# Tuning a minibinder against a Lactonifactor isomerase

Our starting design is a 69-residue minibinder that lays a strand alongside a strand of its target, 5-carboxymethyl-2-hydroxymuconate isomerase from Lactonifactor. Every complex we discuss is a computed model, and every outcome a prediction rather than a measurement.

Target sequence: MTVTERYIILFTCIEDQAFGVQEAEMFWRIAADEVYENTGVYISAMICEHKLICGEMLGCKMDERCVQIVCVRNPSEFHSREVYFELLKRILVKVKKQMKNPKAAFTAEQIEFTYFNSVNETDTL

Starting design: NDDIESLRDLPARELQEDFGRVVVYPFEVGGRPVLVFVLQDEDDDDDEDELLHLAQIALQVAESTRRHQ

Structure prediction before any mutation:
Amino acid sequence: MTVTERYIILFTCIEDQAFGVQEAEMFWRIAADEVYENTGVYISAMICEHKLICGEMLGCKMDERCVQIVCVRNPSEFHSREVYFELLKRILVKVKKQMKNPKAAFTAEQIEFTYFNSVNETDTL
Amino acid sequence: NDDIESLRDLPARELQEDFGRVVVYPFEVGGRPVLVFVLQDEDDDDDEDELLHLAQIALQVAESTRRHQ
Repeated sequence: MTVTERYIILFTCIEDQAFGVQEAEMFWRIAADEVYENTGVYISAMICEHKLICGEMLGCKMDERCVQIVCVRNPSEFHSREVYFELLKRILVKVKKQMKNPKAAFTAEQIEFTYFNSVNETDTL
Repeated sequence: NDDIESLRDLPARELQEDFGRVVVYPFEVGGRPVLVFVLQDEDDDDDEDELLHLAQIALQVAESTRRHQ
């Protein structure tokens, strides 16, 4: 087992009702492609939409809909946490701007990473 | 502990080019450190209570993702 990081990004209070997980996916792909072109590294992500229910009676002002993006550093592909984090931040900044600057936060935590048969060691076509 | 804490300073230095401020909230969940980074735009008037609230929501969403199953 290897220790790595998991980053979970939350966008909420998305002003344009037309913006959601499909738009965030498109913007992420564009930004990640640009980072790959400049660095040779592709920052992969899993993305989904949630309904955030936090209770207006409890003072919650958040939009019910939010977009979640999950990134885990694969240590066999990317040894430097600091470099990975820097590239992740560049993608996040670009995507947030393209989403018209929704409210954004992300968590960072260490996790145990167990390899399953990885094909990412090769540059597959 | 010390490894994840090193990330605390990197977001503030690098993200401010496009944001007004990054606020970092260190939490501990089940003995594990979790850092929450809240991005505040330069023209955003959210007060400290609103930023903390967003950090707590982000933490809860991350916890829900970890505990699904």

Binder L35, F37 and L39 form backbone hydrogen bonds with target A108, F106 and A104. The binder's long opening loop lies across a target helix, from R81 to K96, while its own helix covers target I8, L10 and L52.

Each mutant is built on the best design so far, and its substitutions carry forward only if it is predicted to do better.

## 1. D46S+E50A

Binder D46 forms a salt bridge with target K103, while E50 has no steady partner. The mutant is predicted to bind about as tightly as the starting design. S46 hydrogen-bonds to the same lysine and A50 meets target L58, perhaps offsetting the lost charge pair.

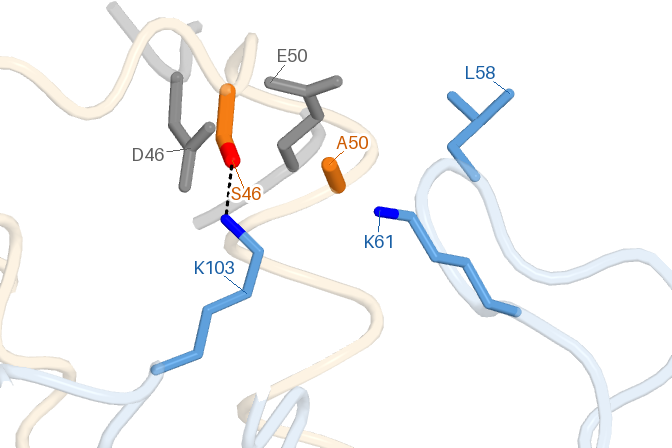
D46S+E50A near target L58, K61 and K103, with old side chains in gray, new ones in orange and target residues in blue. Throughout, dashed lines are the polar contacts of just the one model drawn; the description keeps to bonds found in a majority of the models.

## 2. G20D+H53Q

Binder G20 makes no lasting contact, and H53 grazes target C60. These substitutions have no appreciable effect on predicted binding. D20 finds no partner and Q53 only brushes target L58, so both seem peripheral here.

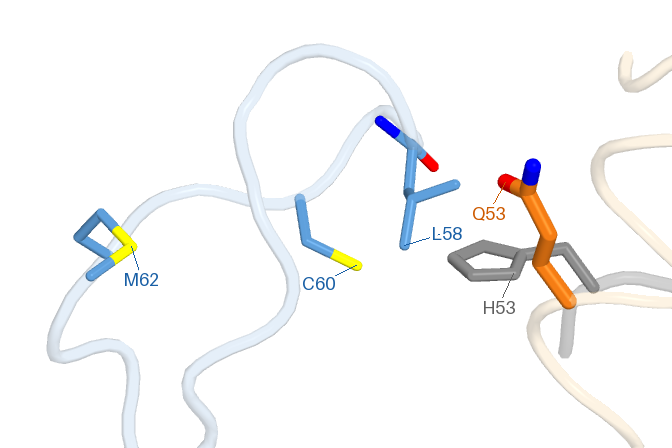
H53Q with target L58, C60 and M62.

## 3. R32Y+L39Y+L54Q

Binder R32 pairs with target E109, L39 rests against target K96 and A104, and L54 against target A105. The computed binding is essentially unchanged. Y39 additionally reaches target L92, V93 and F106, but Y32 loses the salt bridge and Q54 gives up the A105 contact. Gains and losses may cancel.

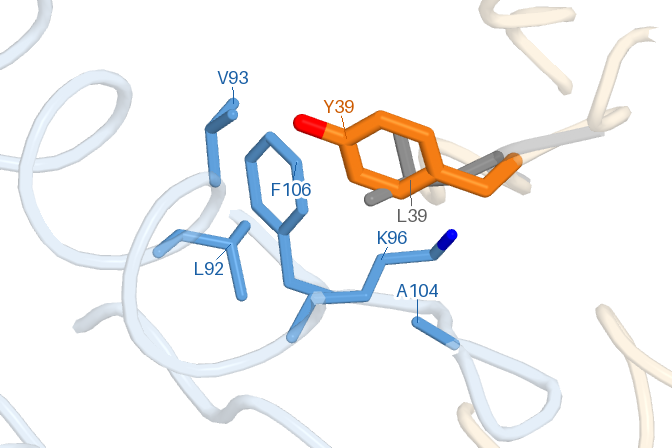
L39Y with target L92, V93, K96, A104 and F106.

## 4. L15F+I57L

Binder L15 lies against target K89, and I57 against target L52. When these substitutions go in, predicted binding improves, making this the best design so far. Both positions keep their partners, while binder E17 gains a salt bridge to target K89 and binder L39 reaches target F106. The larger ring may settle the loop, though either substitution could be responsible.

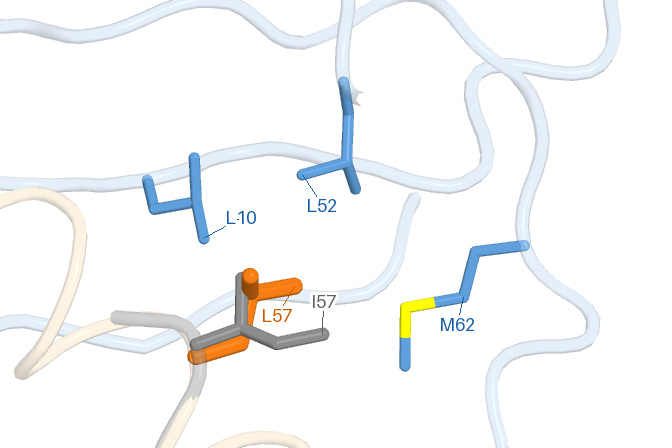
I57L with target L10, L52 and M62.

## 5. D3T+L7R

Binder D3 now makes a backbone hydrogen bond to target Q110, and L7 skims target R81 and E109, among others. After these changes, the binder is expected to bind as before. Neither new residue holds a contact, suggesting that this end contributes little.

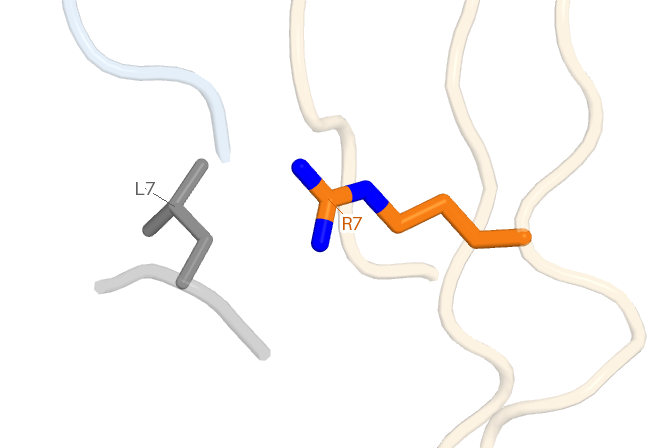
L7R, with the old binder overlaid on the new pose and no target residue near enough to draw.

## 6. P11S+D46E

Binder P11 currently has no steady partner, and D46 pairs with target K103. This mutant is predicted to bind less tightly than the best design so far. E46 keeps the salt bridge and S11 meets target F85, but binder E17 leaves target K89. Removing proline may loosen the loop.

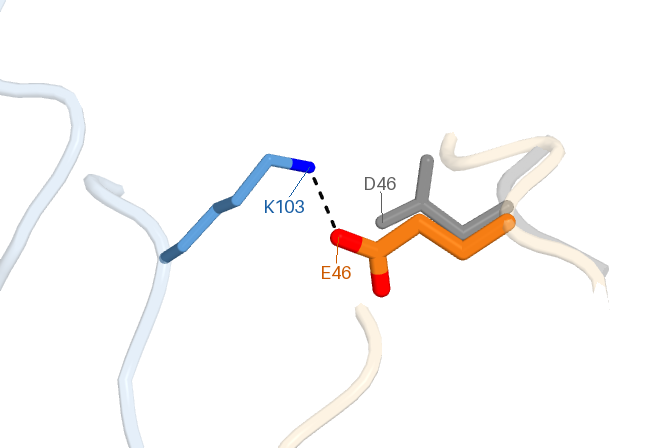
D46E with target K103.

## 7. F15L+R66Q

Binder F15 touches target K89, and R66 sits against the like-charged target R6. The pair weakens modelled binding. Q66 trades the repulsion for a hydrogen bond, and L15 contacts target F85 and K89, but binder E17 loses its salt bridge. Since this undoes L15F, suspicion falls on the missing ring.

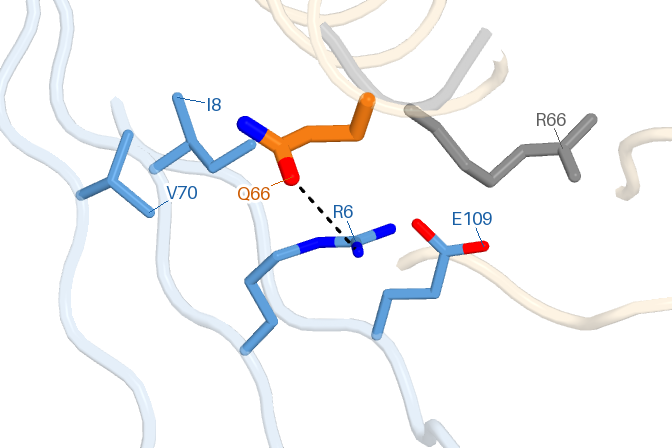
R66Q with target R6, I8, V70 and E109.

## 8. F37Y+T65V+R66Q

Binder F37 contacts target F85 and F106, T65 touches target I8 and hydrogen-bonds to target Q68, and R66 still faces target R6. Predicted binding is stronger, and we carry all three forward in the new best design so far.

Y37 keeps the aromatic contacts, V65 offers target I8 a nonpolar neighbor while giving up the hydrogen bond, and Q66 removes the like-charge pairing. Binder L10 also reaches target R81. Any of these could help, and we cannot divide the credit.

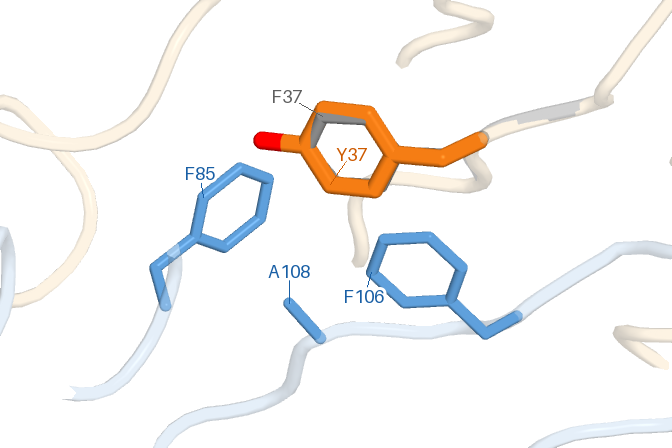
F37Y with target F85, F106 and A108.

## 9. L35K+A62V

Binder L35 pairs through its backbone with target A108, and A62 nestles against target I8 and T107. With these substitutions, predicted binding declines sharply. K35 loses the backbone bond, and V62 keeps only T107. Lysine may unsettle the strand, or valine may crowd a site suited to alanine.

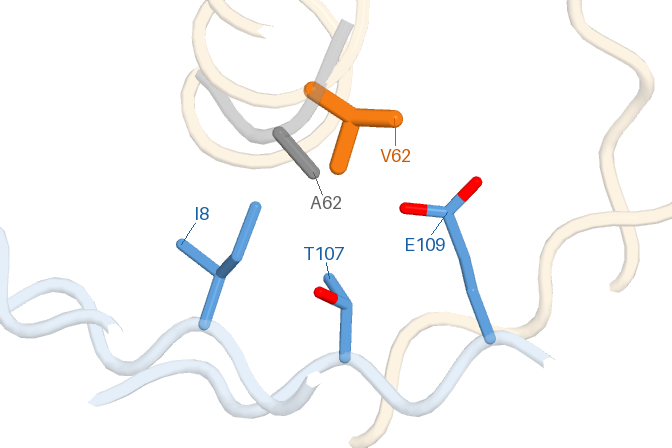
A62V with target I8, T107 and E109.

## 10. I4T+P11V+Y37Q

Binder I4 has no regular contact, P11 touches target F85, and Y37 lies against target F85 and F106. The mutant likely binds far more loosely in the model. Q37 keeps its backbone bond but loses both aromatic contacts, a plausible cause even though V11 reaches those same rings. T4 merely brushes target Q110.

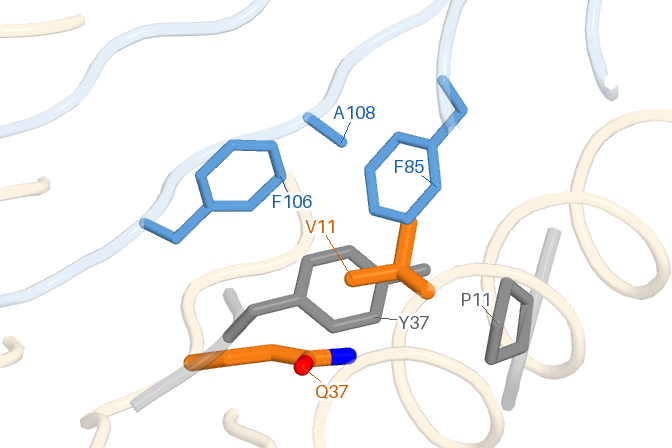
Y37Q+P11V with target F85, F106 and A108.

## 11. E14P+L35K+S64R

Binder E14 and S64 have no steady partners, while L35 bonds to target A108. This variant is predicted to bind much less tightly. P14 and R64 stay unengaged, and K35 again loses the backbone bond. That repetition implicates the lysine, although proline could also distort the loop.

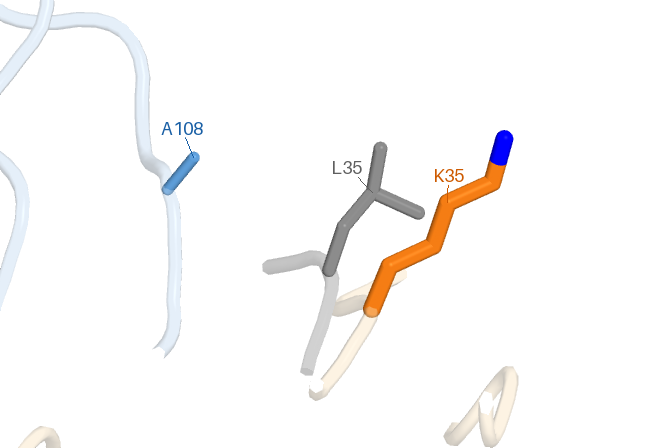
L35K with target A108.

## 12. P11A+D18L+L35K

Binder P11 touches target F85, D18 has no steady partner, and L35 pairs with target A108. The combination greatly weakens predicted binding. The binder shifts, A11 leaves F85, and the A108 bond disappears again. L18 reaches target V93, but one might infer that an outlying nonpolar contact cannot make up for disrupted strand pairing.

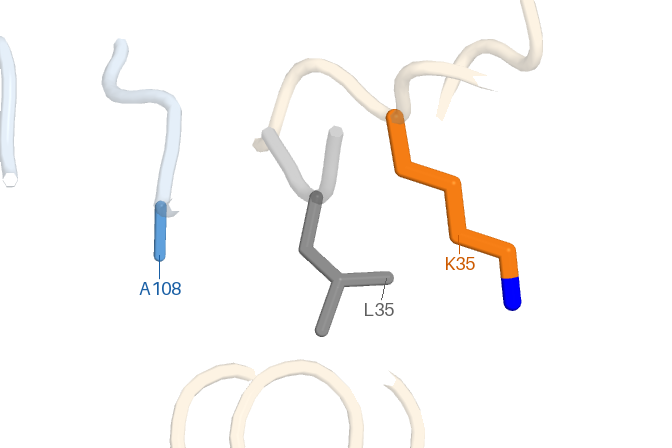
L35K beside target A108.

## 13. L10F+L35Y+L39R

Binder L10 contacts target R81 and F85, L35 bonds to target A108, and L39 sits among target L92, K96, A104 and F106. Computed binding is far weaker. The model cannot place the binder reliably, so contacts offer no explanation. Arginine in a largely nonpolar site near target K96 is one suspect.

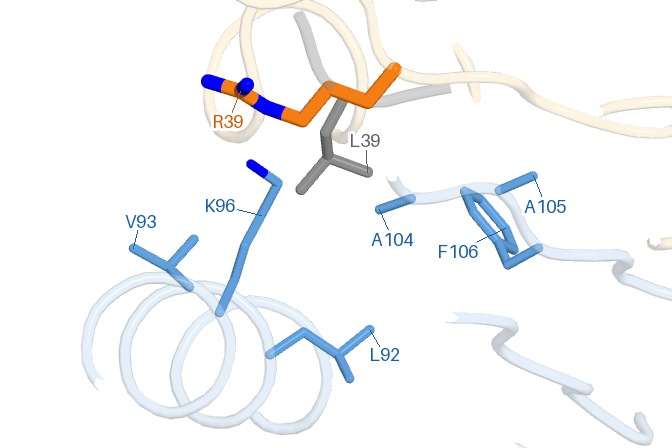
L39R with target L92, V93, K96, A104, A105 and F106.

## 14. Y37H+L57F+V65I

Binder Y37 meets target F85 and F106, L57 meets target L52, and V65 meets target I8. Once these substitutions are introduced, predicted binding falls steeply. All those contacts survive, and F57 adds target C54, yet the binder shifts and its loop loses contacts with target R81. Extra bulk on the helix may displace it, or histidine may be too polar for its site.

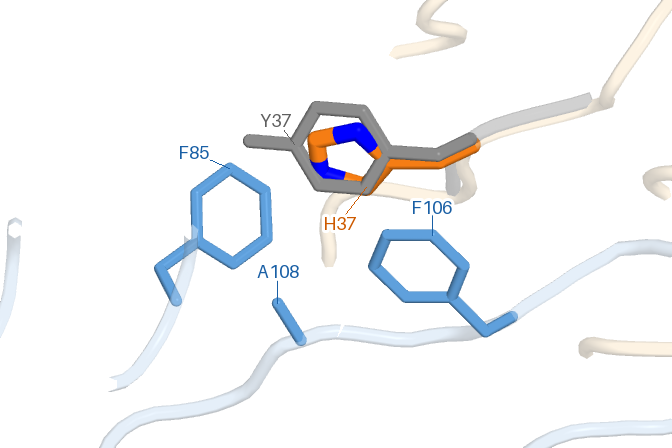
Y37H with target F85, F106 and A108.

## 15. E14P+G20A

Neither binder E14 nor G20 holds a steady contact. After these changes, the binder is expected to bind much more loosely. P14 engages target K89 and A20 stays free, but binder D9 and E17 lose their salt bridges to target R81 and K89. Both substitutions restrict the backbone, so the loop's shape may suffer.

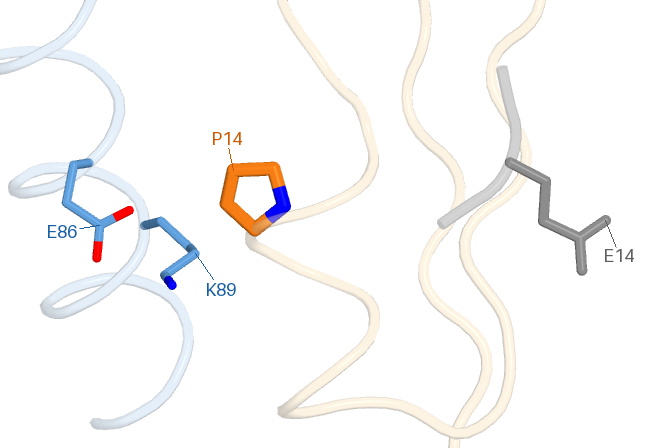
E14P near target E86 and K89, with the old binder overlaid on the new pose.

## 16. F15L+R32K+A62P

Binder F15 lies against target F85 and K89, R32 pairs with target E109, and A62 touches target I8 and T107. This mutant is predicted to bind far less tightly. L15 and K32 lose their partners, and P62 only grazes I8. Proline probably also disturbs the helix, since it cannot donate a backbone hydrogen bond.

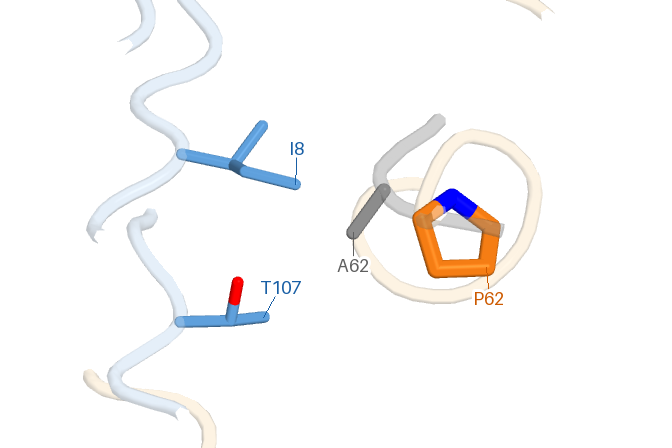
A62P with target I8 and T107.

## 17. F15L+E17Y+V61L

Binder F15 contacts target F85 and K89, E17 pairs with K89 near the like-charged target E86, and V61 touches target L10 and Q68. These substitutions weaken predicted binding substantially. Y17 moves to target V93 and L61 adds target I8, but the K89 salt bridge is gone and L15 disengages. The loop seems to lose its anchors.

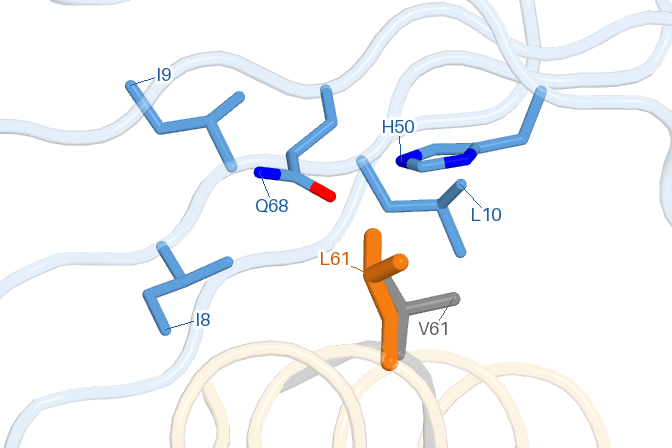
V61L with target I8, I9, L10, H50 and Q68.

## What this target wants

The overall best is mutant 8, carrying L15F+F37Y+I57L+T65V+R66Q. It is predicted to bind far better than the starting design, with a confidently modelled interface.

Final design: NDDIESLRDLPAREFQEDFGRVVVYPFEVGGRPVLVYVLQDEDDDDDEDELLHLAQLALQVAESVQRHQ

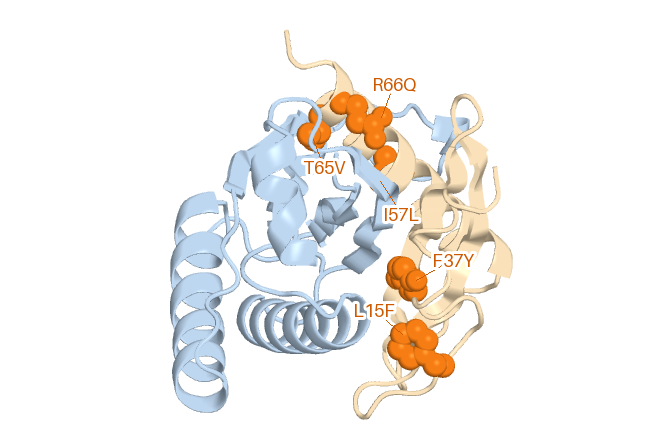
The final complex, with the target in pale blue, the binder in pale orange and side chains that differ from the start as orange spheres.

Because substitutions came in groups, the preferences at individual positions are inferences. The predictions favor an intact strand, with binder positions 35, 37 and 39 paired to target A108, F106 and A104. That means leucine at 35, tyrosine or phenylalanine at 37 against target F85 and F106, and a large uncharged side chain at 39.

On the binder's helix, they favor modest nonpolar residues: L57 against target L52, V61 against target L10, and A62 and V65 against target I8. Neutral glutamine at 66 appears to suit the neighboring target R6.

In the binder's loop, they favor F15 against target F85 and K89, along with P11, E14 and G20, which may preserve its shape. Acidic binder residues 9, 17, 41, 44 and 46 meet target R81, K89, K96 and K103, although serine seems tolerable at 46.

The predictions argue against combinations that put lysine at binder position 35, arginine at 39, glutamine or histidine at 37, leucine at 15, proline at 14 or 62, or extra bulk on the helix's contact face.